The target is a carrier domain-containing protein from the bacterial family Frankiaceae, and the sequence used here may be a single domain of it. The site lies along a helix rich in alanine, threonine and asparagine, and extends onto the surrounding loops and the N-terminal stretch.

Target sequence: MAHPWTADRLLDFLVERTVLAAEDRPDHLAVTFAEVGMDSLAYLHLQTVAFDTFGIELPAEPPDDYTLAEILTAINTAAVNTAAINTAASQNAVA

The binder was a 122-residue nanobody with this starting sequence: DVQLVESGGGLVQPGGSLRLSCAASGRTSSLSVMGWFRQAPGKEREFIGAITVDRGFTYYALSEKGRFTISRDNSKNTLYLQMNSLRPEDTAVYYCAAQTVNELGEVTEVYWGQGTLVTVSS

Here is the predicted structure of the unmutated complex.
């Protein structure tokens, strides 16, 4: 069962998968890839993980200012439909 | 608050096309993502795809393989789903959804429409 991810959950995941260096972990997700030291190879790795883990395709050619917050939003778009199925069963626990 | 109202559902023959609309009203300026889902009787609700309000990035479930197209008219706060080459297994209630997110990209609110029925049958 999937719940929407938090910012910390995404960052933990990226560090664990060695997409983001632990020393480059940001305080917030309104940062670009360049700001956290991620390069095009890191983005390719992230695309693969998003496809394999969440079944979504991140943009093949992202704009230079694509942020980690936008990635979290994309991931949570898929997680929301799982949570919506559970809304009938889960009694709207979030709000 | 935000209200979502789907329209455009109905009976269509296999191989046909149908365009669904979802009108958003209320405090729509805070919406970040709008998307389409569907649910056949006795099955789990299935993600079809979504579009970001700000930059228009689209995300599709792999199962759709290019038969469905999501678009949005920003001036009318209306989300569209164009469905082509319809098959009987596409019969379902189609739901519009919208999300707000915080500065970190975390989901803060989710809104759902009541759904519109699409029946694909001879």
């Amino acid at each position: 069962m999937a719940h929407p991810w938090t910012a910390d959950r995404l960052l933990d995941f990226l560090v664990e998968r060695t997409v983001l260096a632990a020393e480059d972990r940001p305080d917030h997700l309104a940062v670009t890839f360049a700001e956290v030291g991620m390069d095009s190879l890191a983005y390719l790795h992230l695309q693969t993980v998003a496809f394999d883990t969440f079944g979504i395709e991140l943009p093949a050619e992202p704009p230079d200012d694509y942020t980690l917050a936008e990635i979290l939003t994309a991931i949570n778009t898929a997680a929301v439909n799982t949570a919506a199925i559970n809304t009938a069963a889960s009694q709207n626990a979030v709000a | 608050d935000v209200q979502l109202v789907e329209s455009g559902g109905g009976l269509v023959q296999p191989g046909g096309s149908l365009r669904l609309s979802c009108a958003a009203s209320g405090r729509t300026s805070s919406l970040s993502v709008m998307g389409w889902f569907r649910q056949a009787p006795g099955k789990e609700r299935e993600f079809i795809g979504a579009i970001t309000v700000d930059r228009g990035f689209t995300y599709y479930a792999l199962s759709e393989k290019g038969r469905f197209t999501i678009s949005r008219d920003n001036s009318k706060n209306t989300l569209y789903l164009q469905m082509n080459s319809l098959r009987p297994e596409d019969t379902a209630v189609y739901y519009c959804a919208a999300q707000t997110v915080n500065e970190l990209g975390e989901v803060t609110e989710v809104y759902w429409g009541q759904g519109t029925l699409v029946t694909v049958s001879s």

Nothing here was measured in a binding experiment: both the structures and the outcomes are computed predictions. Residues are numbered sequentially along each chain, without an antibody numbering scheme. Each step made one mutation in the current lead, the best design up to that point, and was compared with it.

The first step, R55F in CDR2, lowered predicted affinity. The binder's Arg55 had formed salt bridges with the target's Asp65 and Glu70, and it also lay against Glu70. The phenylalanine variant could not be placed reliably on the target, but an uncharged ring cannot make salt bridges, which probably explains the drop.

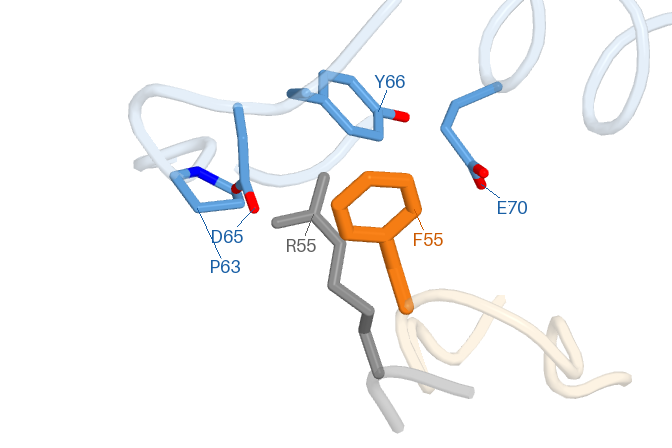
R55F near the target's Asp65 and Glu70, with the old side chain in gray, the new one in orange and target residues in blue. These views use one predicted model apiece and draw its polar contacts as dashes; the description keeps to bonds found in a majority of the models.

Predicted affinity was also lower with R55K. Lysine kept the positive charge, yet the model settled on no dependable binding pose. Charge alone seemed insufficient, perhaps because arginine's broad guanidinium group can span two carboxylates more easily than lysine's single amine.

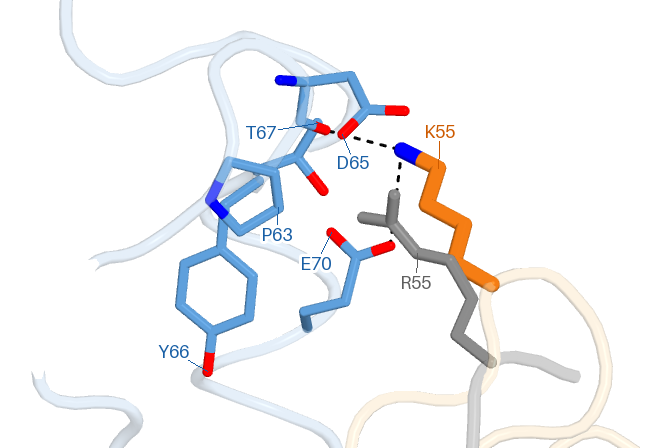
R55K beside the target's Asp65, Tyr66, Thr67 and Glu70.

R55I made predicted affinity far lower. The complex was too uncertain for contacts to be read, but isoleucine is shorter than arginine, branches close to the backbone and offers nothing polar to the target's two acids.

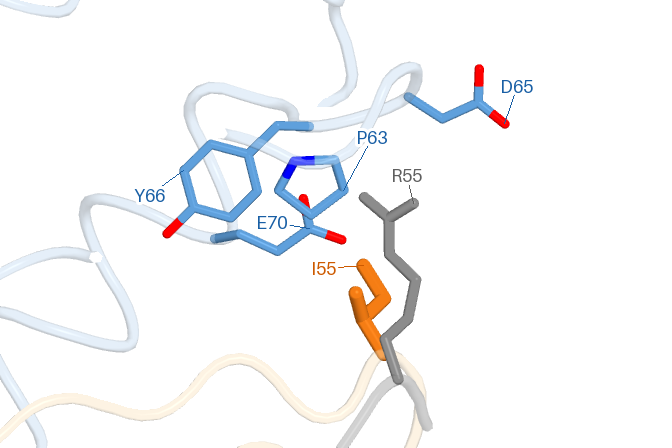
R55I with the target's Pro63, Asp65, Tyr66 and Glu70.

With R55V, predicted affinity was again far lower, and the pose was unresolved. Both beta-branched residues had fared worse than phenylalanine or lysine, suggesting that reach or shape mattered along with charge. The current lead kept Arg55.

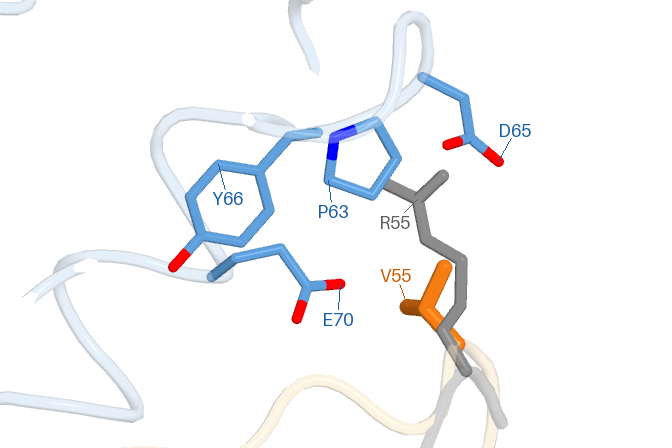
R55V shown against the target's Pro63, Asp65, Tyr66 and Glu70.

In CDR3, G105D gave a lower predicted affinity. The binder's Gly105 had only grazed Ala69, Leu72, Thr73 and Asn76 on the target helix. The variant had no trustworthy pose, but a loop passing so near a helix may have little room for a charged side chain, or may need glycine's flexibility.

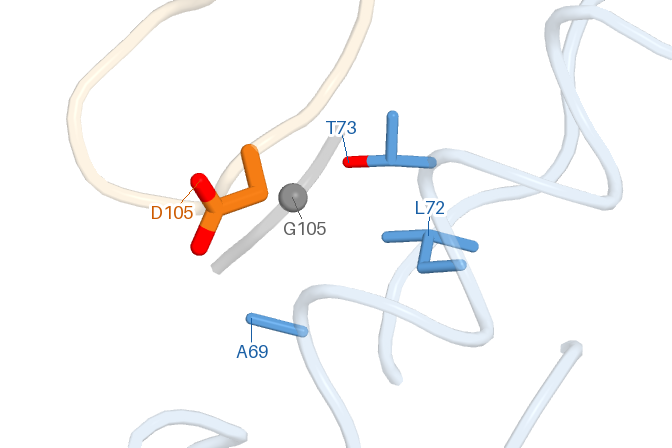
G105D next to the target's Ala69, Leu72 and Thr73.

One residue along, E106V sent predicted affinity far lower. The binder's Glu106 had rested on the target's Thr6 and made a hydrogen bond to the backbone of Ala7. Valine's side chain cannot make that bond, and the loss of this anchor may be why no clear binding mode emerged.

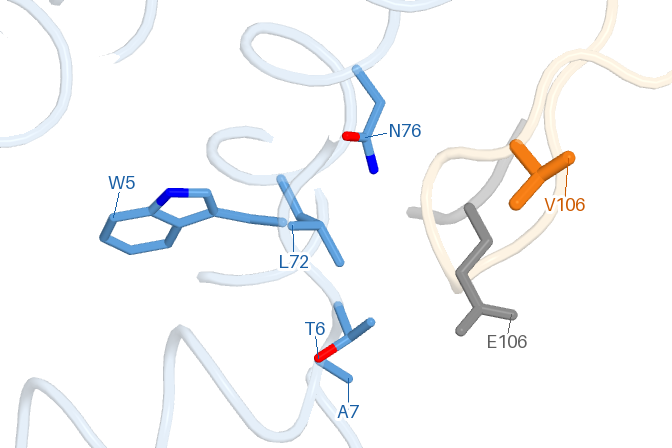
E106V near the target's Trp5, Thr6 and Ala7.

E106R likewise left predicted affinity far lower, with the binder's placement in doubt. Arginine is long and polar, but its side chain donates hydrogen bonds, whereas a backbone NH needs an acceptor such as glutamate. The starting design remained the current lead.

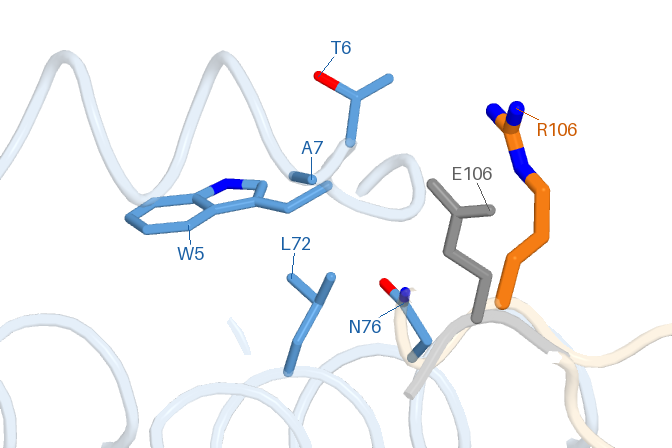
E106R with the target's Trp5, Thr6, Ala7, Leu72 and Asn76.

V107I, also in CDR3, raised predicted affinity. Valine had packed against the target's Pro4 and Asn76, and isoleucine kept both contacts while reaching Val80 too. Nearby, the backbone of the binder's Gly105 gained a hydrogen bond to Asn76. The extra carbon probably filled a gap and helped seat the loop against the helix. This variant became the current lead.

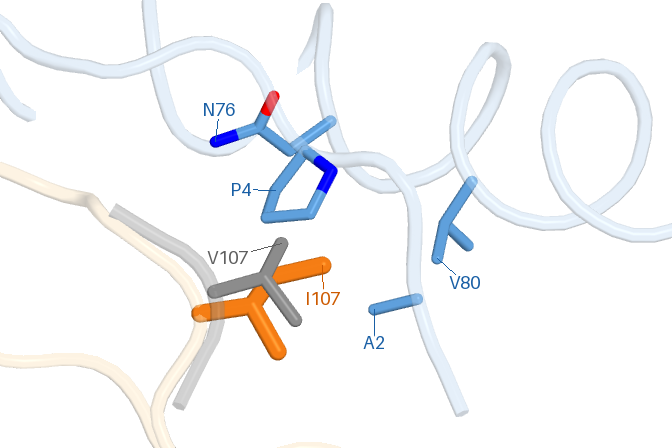
V107I among the target's Ala2, Pro4, Asn76 and Val80.

On that background, predicted affinity was far lower with E106L. Glu106 had been touching the target's Thr6 and Ala7, still bonded to the Ala7 backbone, while the leucine variant yielded no convincing complex. Valine, arginine and leucine all lack a side-chain acceptor, which pointed to that hydrogen bond as the important feature. Glu106 stayed.

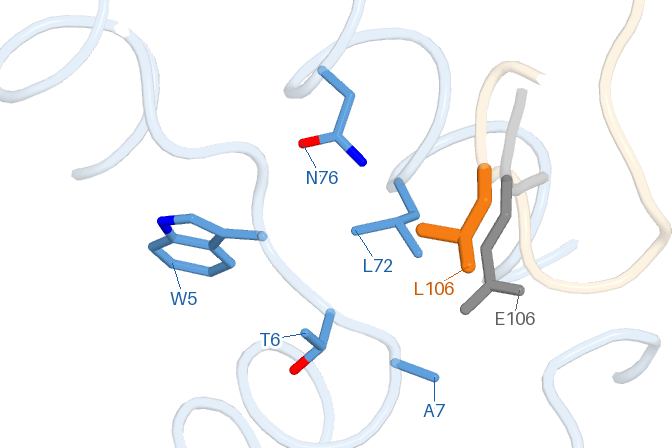
E106L beside the target's Trp5, Thr6 and Ala7.

The next step, L104D in CDR3, gave a higher predicted affinity. Leucine had leaned on the target's Ala7, His28 and Leu29. Aspartate gave up His28, held the other two and added a hydrogen bond to the Leu29 backbone, plausibly fixing the loop more precisely than nonpolar contact could.

Other contacts shifted as well. The binder's Gly105 moved its backbone hydrogen bond from the target's Asn76 to Thr73, and framework Trp112 met the target's Val80. The binder's Ala50 and Arg55 lost their packing against Thr77 and Glu70, respectively. Asp104 was carried forward with Ile107.

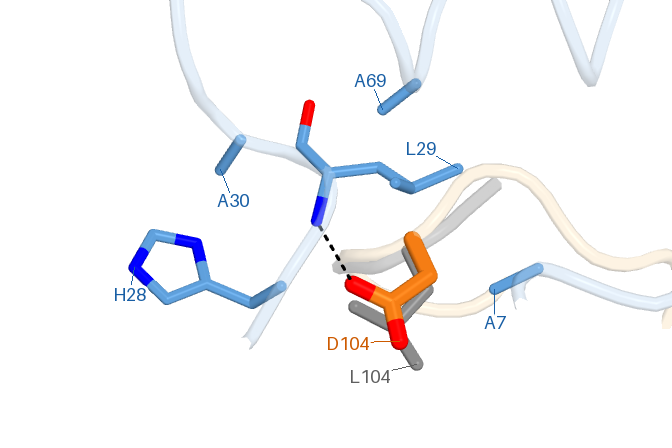
L104D near the target's Ala7, His28 and Leu29.

D104T brought predicted affinity far lower. Threonine lost the bond to the target's Leu29 backbone and merely brushed Ala7, Leu29, Ala69 and Leu72. Elsewhere, the binder's Arg55 regained its packing against Glu70, and its Tyr60 formed a backbone-to-backbone hydrogen bond with the target's Glu57, but these did not compensate. A small hydroxyl side chain apparently could not stand in for the carboxylate.

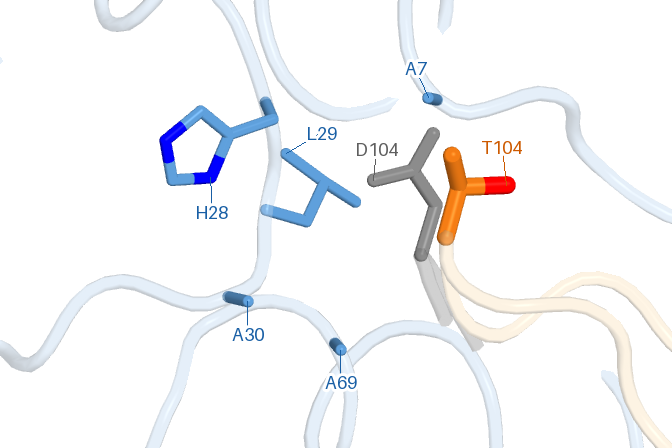
D104T with the target's Ala7, His28, Leu29, Ala30 and Ala69.

Predicted affinity was higher after V101H, another CDR3 mutation. Valine had hardly reached the target's Thr73, whereas the larger histidine packed against it. The binder's Leu62 also picked up the target's Ile56, and the Gly105 backbone bond returned from Thr73 to Asn76. Fuller coverage of the helix by a ring compatible with its polar surface is a likely explanation. His101 joined Asp104 and Ile107 in the current lead.

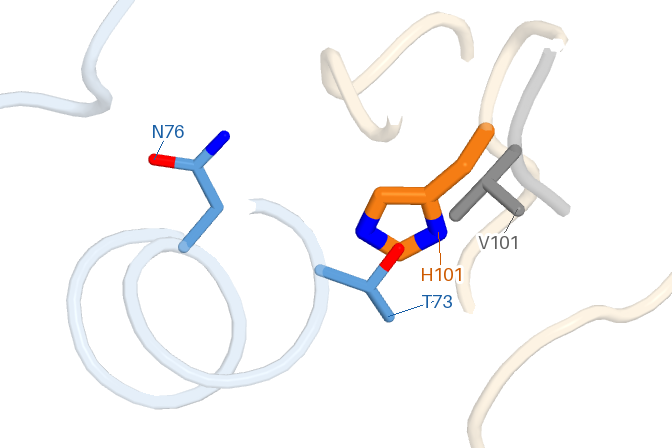
V101H beside the target's Thr73 and Asn76.

Back in CDR2, R55G resulted in a far lower predicted affinity. The salt bridges to the target's Asp65 and Glu70 vanished, and glycine made no lasting contact in their place. The binder's Leu62 also lost hold of Ile56. This supported the idea that arginine tied CDR2 to the acidic pair.

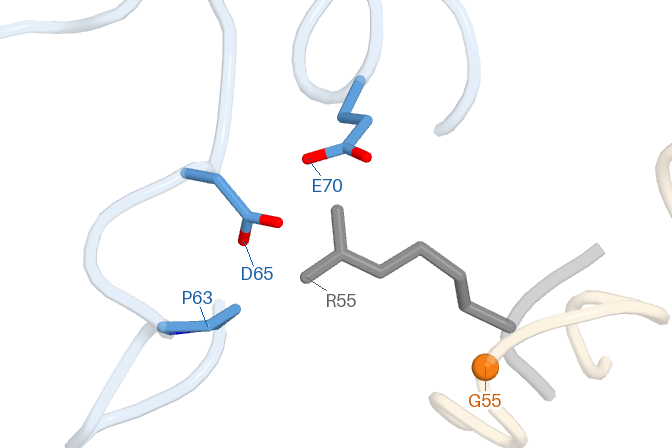
R55G near the target's Pro63, Asp65 and Glu70.

With D104Y, predicted affinity fell far below that of the current lead. Tyrosine covered the target's Ala7, His28 and Leu29 but lacked aspartate's hydrogen bond to the Leu29 backbone. The binder's His101 gained a hydrogen bond to Thr73, while its Leu62 parted from Ile56. Broader packing seemed a poor trade for one well-placed polar contact.

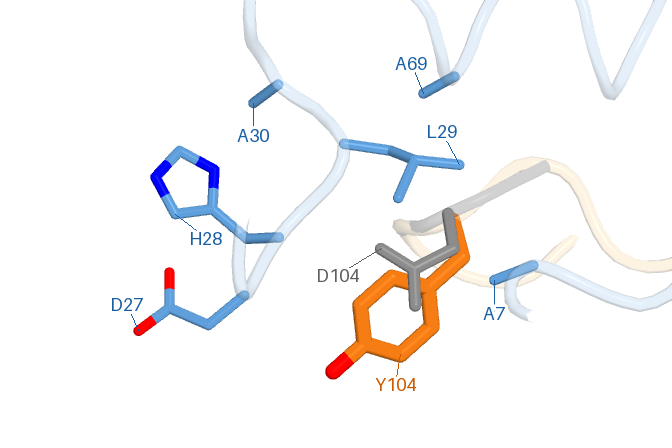
D104Y among the target's Ala7, Asp27, His28 and Leu29.

Q99I, in CDR3, left predicted affinity about the same. Glutamine had made a hydrogen bond to the target's Thr77 backbone and touched Val80, and isoleucine retained only the Val80 contact. Meanwhile, the binder's Ile107 and Val110 both reached the target's Ile85, so added nonpolar packing may have offset the missing bond. The current lead kept Gln99.

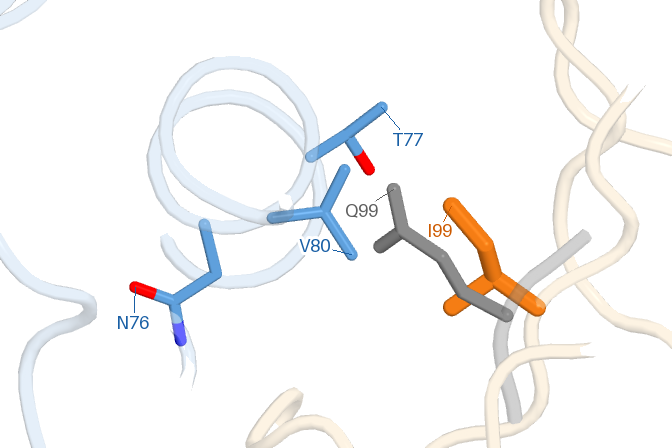
Q99I next to the target's Asn76, Thr77 and Val80.

D104L, which restored the starting residue, made predicted affinity far lower. Leucine packed only against the target's Ala7, losing both the contact with Leu29 and the bond to its backbone. The binder's Leu62 also came away from the target's Gly55, and Ile107 from Asn76. As with threonine and tyrosine, the missing backbone bond was the likeliest cause.

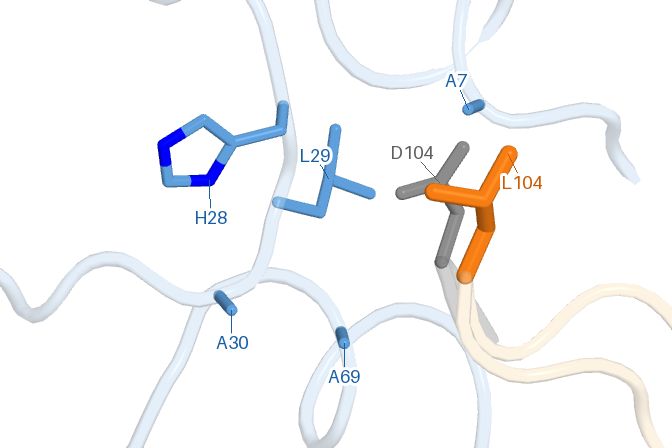
D104L shown with the target's Ala7, His28, Leu29, Ala30 and Ala69.

The best design overall was V101H+D104 with Ile107, or V101H+L104D+V107I relative to the start. Its predicted affinity was far higher than the starting design's, and its interface was modelled with confidence.

Final sequence: DVQLVESGGGLVQPGGSLRLSCAASGRTSSLSVMGWFRQAPGKEREFIGAITVDRGFTYYALSEKGRFTISRDNSKNTLYLQMNSLRPEDTAVYYCAAQTHNEDGEITEVYWGQGTLVTVSS

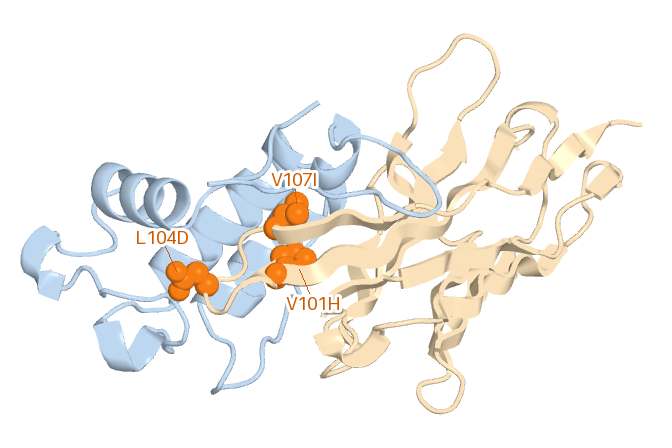
The whole final complex, with the target in pale blue, the binder in pale orange and the side chains changed by V101H+L104D+V107I as orange spheres.

Against this target, the predictions favor a binder with precise polar anchors. Arg55 in CDR2 paired with the target's Asp65 and Glu70, while the carboxylates of Asp104 and Glu106 in CDR3 bonded to the target backbone at Leu29 and Ala7. Along the helix, they favor a close fit from CDR3: histidine at 101 against Thr73, glycine at 105 with its backbone bonded to Asn76, and isoleucine at 107 spanning Pro4, Asn76 and Val80. Position 99 accepted either glutamine or isoleucine.

Aromatic and aliphatic binder residues supplied much of the remaining modelled interface, though none of those below was varied. Phe57 and Tyr59 met the target's Tyr66, Leu62 lay against Phe51 and Ile56, Val33 and Phe47 covered Thr77, and Phe37, Val110 and Trp112 gathered around Val80.

The predictions argue against replacing the binder's Arg55, even with lysine, and against aspartate at 105. They also disfavor threonine, tyrosine or leucine at 104 and nonpolar or positively charged residues at 106, the two positions where the target's exposed backbone appears to want an acidic partner.